Designing a minibinder against an autotransporter adhesin GIN domain protein

An isoleucine on a helix of the target was the landmark of this site, part of a hydrophobic patch bordered by an acidic loop. The target was an auto-transporter adhesin head GIN domain-containing protein from Xanthobacteraceae. Nothing was measured in the laboratory: all structures and effects on binding were computed.

Target sequence: MTASKLVVAAILVPLLGTAASAQWITRSQGGAFDDGAMHIALTAKGRYGLGLRCQPGEIKIVFMTPEKVDDSGTISIMNAAGPKLRLRVDKGEILELDATVDDVEEKLLVVADGDLDLFKKIRDAKSSVSTVVTVLGQNFHETTFNARGGGKAITKLIKDCDLE

Starting minibinder, 79 residues: SEKEKEEFLKKLKKYSPIFQMAVIAIMGQGVDFEAFMKDVKELKEKGGSLEEFKEVYRKHFAAANLSEEDLENLYNILV

This is the structural model for those sequences.
Amino acid sequence: MTASKLVVAAILVPLLGTAASAQWITRSQGGAFDDGAMHIALTAKGRYGLGLRCQPGEIKIVFMTPEKVDDSGTISIMNAAGPKLRLRVDKGEILELDATVDDVEEKLLVVADGDLDLFKKIRDAKSSVSTVVTVLGQNFHETTFNARGGGKAITKLIKDCDLE
Amino acid sequence: SEKEKEEFLKKLKKYSPIFQMAVIAIMGQGVDFEAFMKDVKELKEKGGSLEEFKEVYRKHFAAANLSEEDLENLYNILV
């Protein structure tokens, strides 16, 4: 398991254990001996997680599902199809991001590149952020996350990562 | 046909999301999927076995390994 996947597991997996809709929170990992810390703003809905992650040179959206994955062949097959992560803030435009799938603790993880503008849109959500994994036009794991606390958490994330 | 694709996707809905995503990814391989389905239809018409189906699958998708369970599920849908 790569260091990035271990950090995602250490942060998102405990949050998923609460089993309820969570407010957005922030977490950071890394110390004086690492080149730049990793920062994440994250929330959960049941066993689903959504994270906005940044570290030097890397800005990601991470969507974690409870779907069991125990076969690297299946991951490779799905990635060859060019999966998408689709997002909708409140009732706004549907955004479609190229994504890759991976696993963390044998659960399906969906990763897409993000940017500051996307973080700001999610930060400014008034009620909800909805996500879905799309494989060749078919939707899976549609989930709606509460926006509560996102303004504060994502403002802190943007500041901690010097994105402005 | 588009109608046959819709019926297949409907049958597929009864399976786990991960199986559905993998099968849909295989369907997106275009000409190779069409050639595969031609052989599957011939196999279905003669009442072919699971082992014969696995040989048909491996003929067309040698690099896209499915588990034995997934191959059996696909056989039960298609044959």
């Amino acid at each position: 398991m790569t260091a990035s996947k271990l950090v995602v597991a250490a942060i998102l997996v405990p949050l998923l254990g609460t089993a309820a809709s969570a407010q957005w929170i922030t977490r950071s990992q890394g110390g004086a001996f690492d080149d730049g810390a990793m920062h994440i703003a994250l929330t959960a809905k049941g066993r689903y997680g959504l994270g906005l992650r940044c570290q030097p040179g890397e800005i990601k959206i991470v969507f974690m599902t409870p779907e069991k994955v125990d076969d690297s062949g299946t991951i490779s097959i799905m990635n060859a199809a060019g999966p998408k992560l689709r997002l909708r803030v409140d009732k706004g435009e549907i955004l479609e991001l190229d994504a890759t799938v991976d696993d963390v603790e044998e659960k399906l993880l969906v990763v897409a590149d993000g940017d500051l503008d996307l973080f700001k849109k999610i930060r400014d959500a008034k009620s909800s952020v909805s996500t879905v994994v799309t494989v060749l036009g078919q939707n899976f794991h549609e989930t709606t996350f509460n926006a509560r606390g996102g303004g504060k958490a994502i403002t802190k994330l943007i500041k901690d990562c010097d994105l402005e | 046909s588009e109608k046959e694709k819709e019926e297949f996707l409907k049958k597929l809905k009864k399976y786990s999301p991960i199986f559905q995503m993998a099968v849909i990814a295989i369907m997106g391989q275009g000409v190779d999927f069409e050639a595969f389905m031609k052989d599957v239809k011939e196999l279905k018409e003669k009442g072919g076995s699971l082992e014969e189906f696995k040989e048909v699958y491996r003929k067309h998708f040698a690099a896209a390994n499915l588990s034995e369970e997934d191959l059996e599920n696909l056989y039960n849908i298609l044959v």

The binder approached mainly through helix 2. Its P17 and I18 met E67 in the target's acidic loop, while its Q20, M21 and I24 gathered around target F140. Binder A25 and A64 rested against the landmark isoleucine, target I77. This sequence was the first working design.

1. The first candidate carried Q20E+I24L in helix 2, where Q20 had touched target F140 and I24 had lain against target V135, L136, Q138 and F140. The pair was predicted to be deleterious and was dropped. No reliable bound arrangement emerged. A charge beside the aromatic ring or the different branching of leucine could have been responsible.

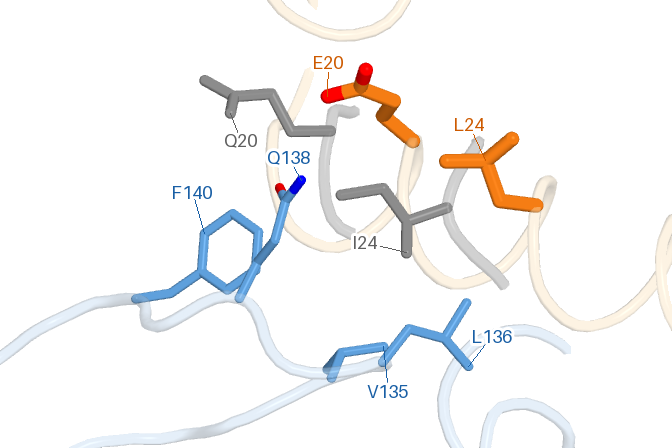
Q20E+I24L near target V135, L136, Q138 and F140, with old side chains in gray, new ones in orange and target residues in blue. Only one of the repeated predictions is pictured each time, with dashes for its possible hydrogen bonds; the discussion ignores those that don't recur across predictions.

2. I77F changed the binder's own I77, a helix 5 residue with no consistent target contact. Computed binding went down, and isoleucine stayed. The binder's placement became uncertain, which the contacts did not explain.

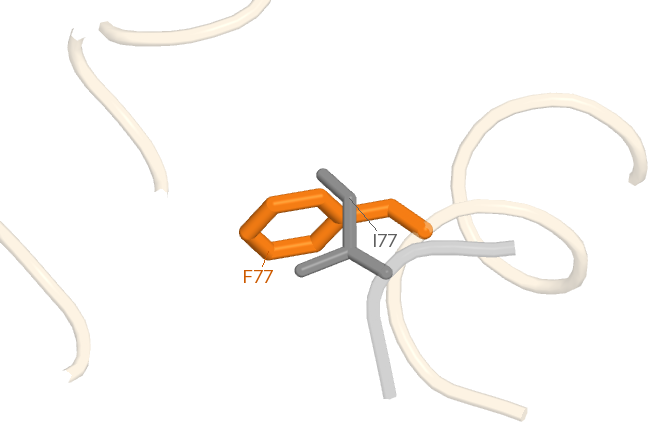
Binder I77F laid onto the earlier design's pose, with no target residue near enough to draw.

3. M21K put lysine in helix 2 in place of a methionine nestled against target M78, V135 and F140. This candidate was predicted to bind worse and was set aside. It could not be placed with confidence, probably because burying a charge among nonpolar side chains is costly.

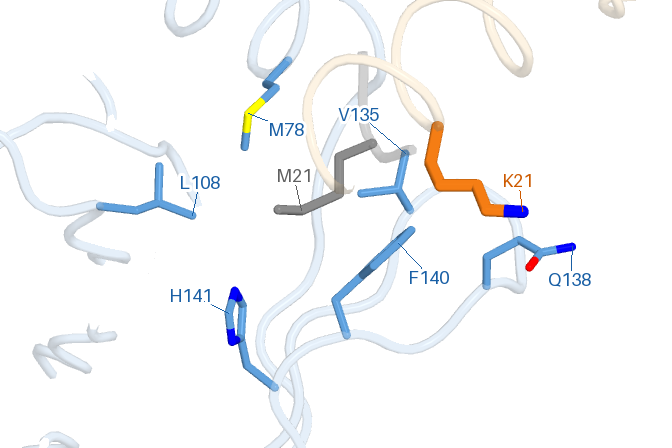
M21K among target M78, L108, V135 and F140.

4. A22L enlarged a helix 2 alanine that had only grazed target T74, I77 and M78. The change was predicted to be neutral and was not kept. Leucine did settle against target T74 and I77, suggesting that there was room here but little reward for filling it.

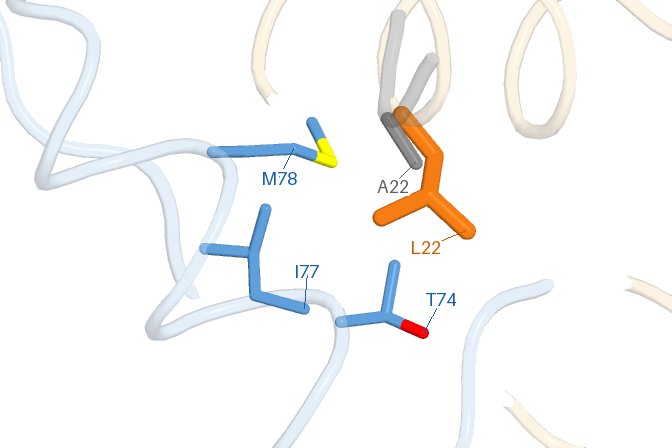
A22L beside target T74, I77 and M78.

5. A25E introduced an acid where a helix 2 alanine had rested on target I77. The modelled interface deteriorated, so alanine remained. No dependable pose was found. Glutamate was plausibly too long or too polar for such a close approach to a hydrocarbon side chain.

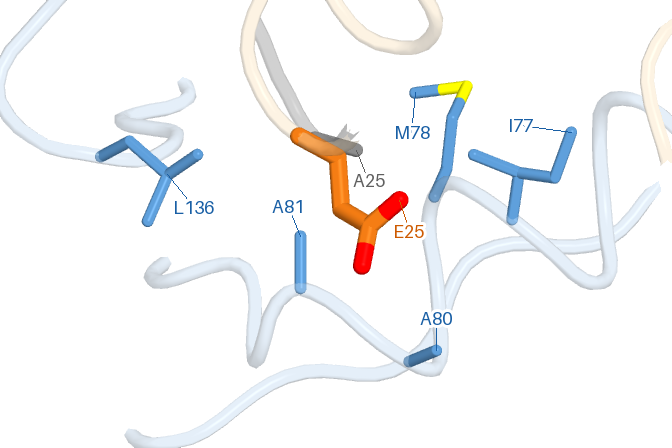
A25E near target I77, M78, A80, A81 and L136.

6. A22M+A25T replaced both alanines, the first lightly touching target T74, I77 and M78, the second lying on target I77. Together the changes were predicted to weaken binding, and neither was retained. The complex was too uncertain to assign contacts. Since position 22 had tolerated leucine, crowding by the branched threonine at 25 was a reasonable but unproven explanation.

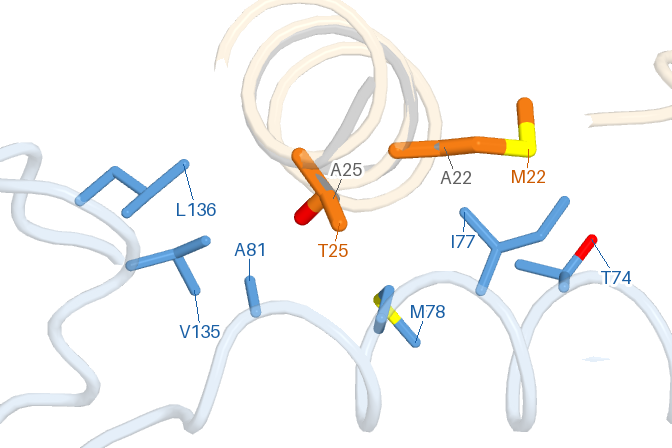
A22M+A25T with target T74, I77, M78 and A81.

7. I18L altered a helix 2 residue that had touched target E67, V69, T74 and M78 and formed a backbone hydrogen bond to E67. Computed binding stayed about level, and the working design stood. Leucine reproduced all those contacts, so the exact branching seemed unimportant here.

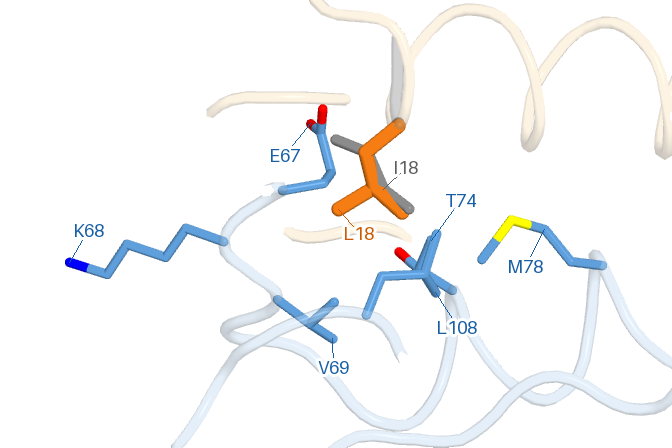
I18L beside target E67, V69, T74 and M78.

8. I18E replaced the same isoleucine, between target E67, V69, T74 and M78, with glutamate. It was predicted to be deleterious and was discarded. The binder had no convincing placement, perhaps because the new carboxylate was repelled by the target loop bearing E67, D70 and D71.

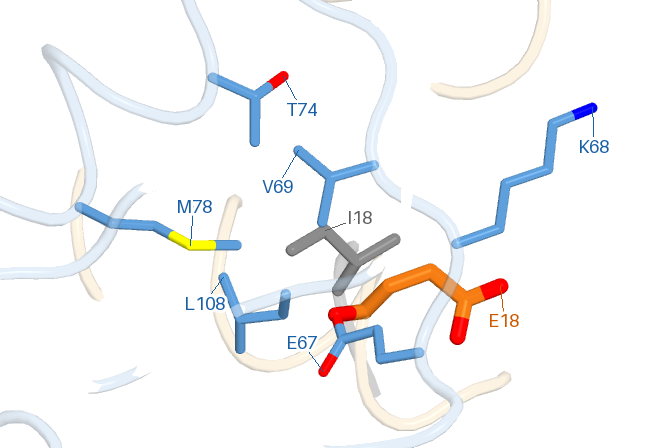
I18E near target E67, K68, V69, T74 and M78.

9. I18Y+I24F brought aromatic rings to two positions, one facing target E67, V69, T74 and M78, the other target V135, L136, Q138 and F140. The candidate was predicted to bind worse and went no further. Its bound geometry was unresolved. Either ring might have been too bulky, but their effects could not be separated.

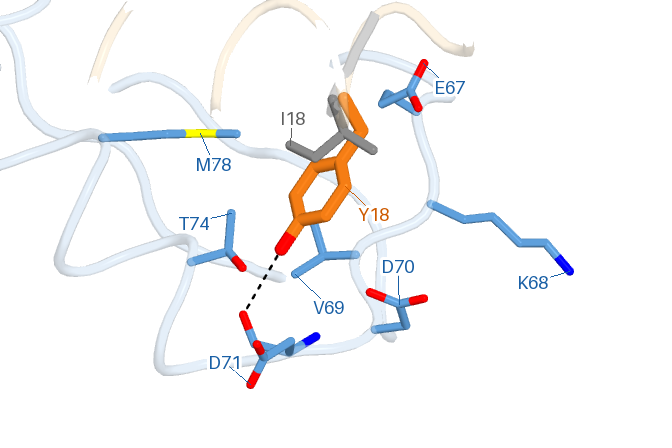
I18Y with target E67, V69, D70, D71, T74 and M78.

10. I18R+A22T changed the isoleucine lying on target E67, V69, T74 and M78 and the alanine skimming target T74, I77 and M78. The modelled interface improved, and this became the working design. R18 kept the backbone hydrogen bond and the packing with target E67, V69 and T74, but lost M78. Binder T22 and I26 both now met target I77. Arginine may have suited the acidic loop while its aliphatic stem preserved packing, although no salt bridge appeared and neither change was tried alone.

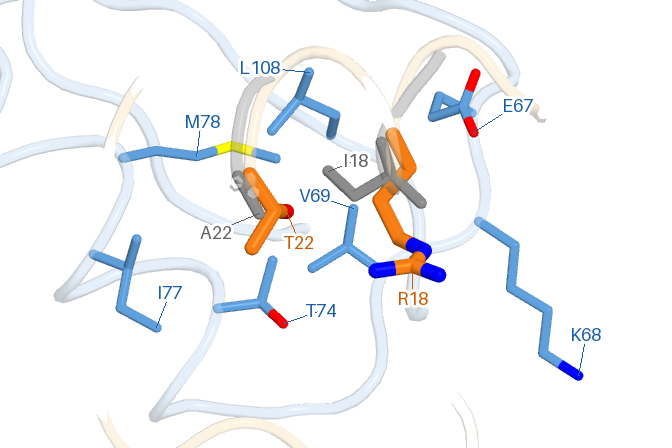
I18R+A22T alongside target E67, V69, T74, I77 and M78.

11. M21F+I24L altered the methionine, by now touching target M78, L108, V135 and F140, and the isoleucine against target V135, L136, Q138 and F140. Computed binding went down sharply, and the pair was rejected. No trustworthy complex was obtained. A rigid ring may have fitted poorly where flexible methionine had lain, but I24L, also present in candidate 1, could equally have contributed.

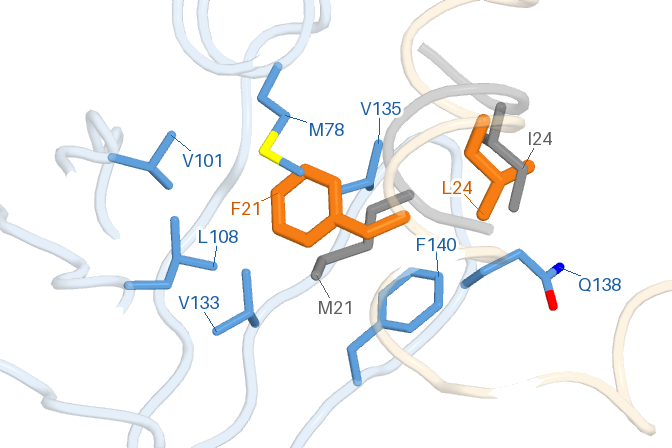
M21F+I24L among target M78, L108, V135, Q138 and F140.

12. S67K placed lysine in a binder loop, where serine had made no lasting contact with the target. The change was predicted to strengthen binding greatly and joined the working design. K67 formed a salt bridge with target D70, while binder R18 lost contact with target T74. The long, positive side chain apparently reached an acidic partner that serine could not.

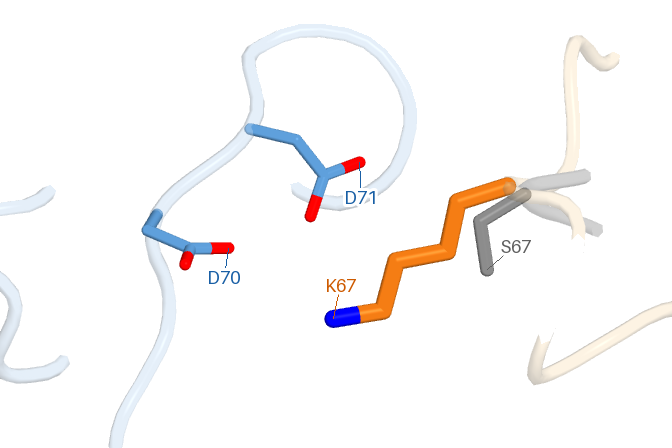
Binder S67K beside target D70 and D71.

13. I26A trimmed a helix 2 residue that had been leaning on target I77. It was predicted to be beneficial and was carried forward. Alanine hardly reached that residue, but binder Q29 gained a hydrogen bond to the backbone of target I77 and a contact with target A80. Removing bulk probably let the loop bearing Q29 approach more closely.

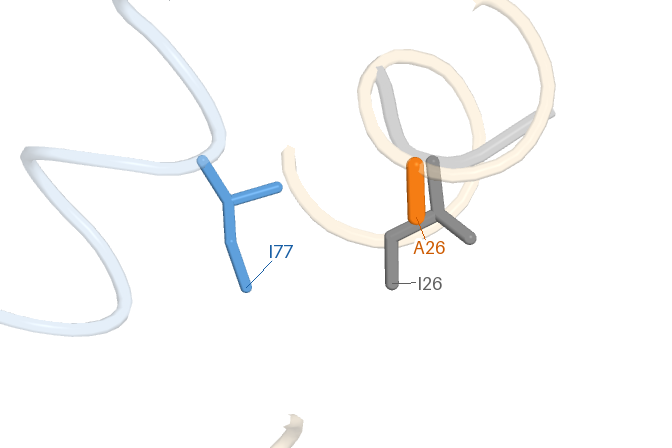
I26A next to target I77.

14. K13L+A26S changed a helix 1 lysine that had brushed target Q138 and the new alanine at the fringe of target I77. This candidate was predicted to bind much worse and was abandoned. L13 had no persistent target contact, and S26 still only grazed target I77. The contacts neither explained the loss nor showed which change caused it.

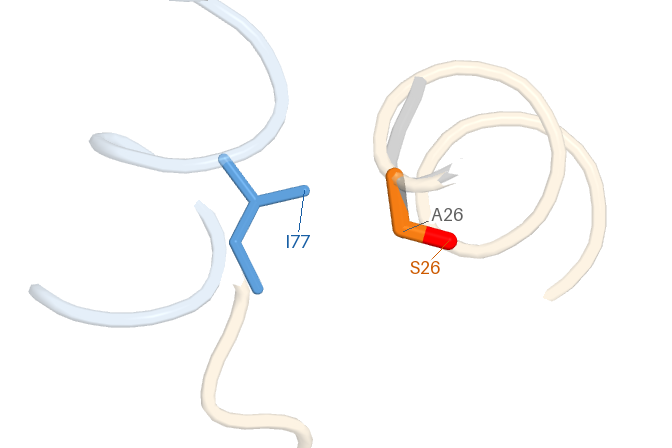
A26S near target I77.

15. L66Y substituted tyrosine for a loop leucine in marginal contact with target I77. The modelled interface deteriorated markedly, and leucine was kept. Tyrosine found no steady partner on the target. Binder R18 gained a hydrogen bond to target T74, and binder K67 a contact with target D71. However, binder M21 parted from target L108, binder T22 left target I77, and binder Q29 lost its hydrogen bond. The larger ring may have shifted the binder toward the acidic loop at the expense of the hydrophobic patch.

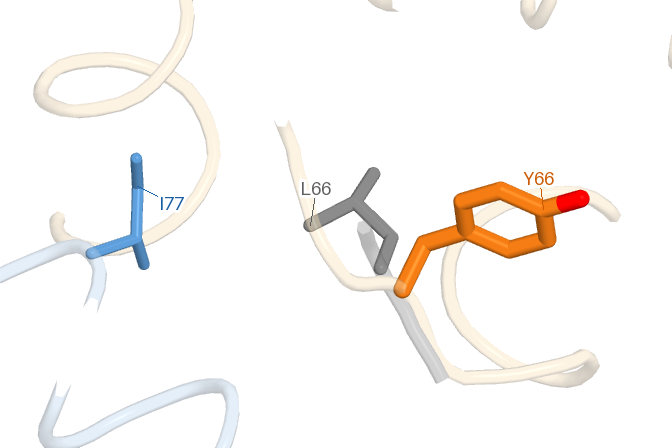
L66Y with target I77.

16. P17E+A25N replaced the helix 2 proline against target E67 and H141 and the alanine on target I77. The pair was predicted to be strongly deleterious and was not adopted. E17 touched target F140 and H141 and hydrogen bonded to the side chain and backbone of H141, but lay near the like charge of target E67. N25 met target I77, M78 and A81, while binder M21 lost target M78 and binder A64 lost target I77. Repulsion, crowding at position 25 or both may have outweighed the added contacts.

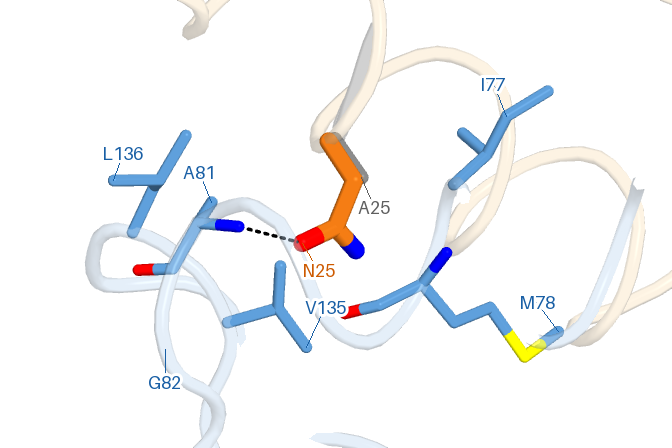
A25N beside target I77, M78, A81 and L136.

The best design overall was candidate 13, which carried I18R+A22T+I26A+S67K and was predicted to bind far better than the start. Its interface was modelled with confidence, and its K67 formed salt bridges with both D70 and D71 of the target.

Final sequence: SEKEKEEFLKKLKKYSPRFQMTVIAAMGQGVDFEAFMKDVKELKEKGGSLEEFKEVYRKHFAAANLKEEDLENLYNILV

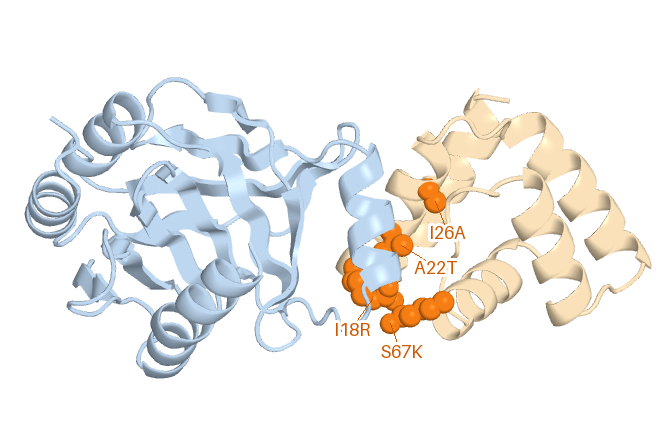
The whole final complex, with the target in pale blue, the binder in pale orange and side chains that differ from the start as orange spheres.

The predictions favored a hydrophobic center on helix 2: flexible M21 against target M78, L108, V135 and F140, flanked by Q20 on target F140, I24 on target L136 and Q138, and P17 on target E67 and H141. Around target I77 they favored small binder side chains, with A25 and A64 in contact and A26 apparently leaving room for Q29 to reach the target backbone. Binder position 22 accommodated threonine or leucine. Toward the acidic loop they favored long, positive side chains, most clearly K67, and also R18 when paired with T22.

The predictions disfavored lysine at binder position 21, glutamate at 18 or 25, and the aromatic replacements at binder positions 66 and 77. Every candidate that enlarged A25 or replaced I24 was also predicted to bind worse, though most carried a second change. Overall, they favored a binder that kept the center nonpolar, gave target I77 room and met the acidic edge with positive charge.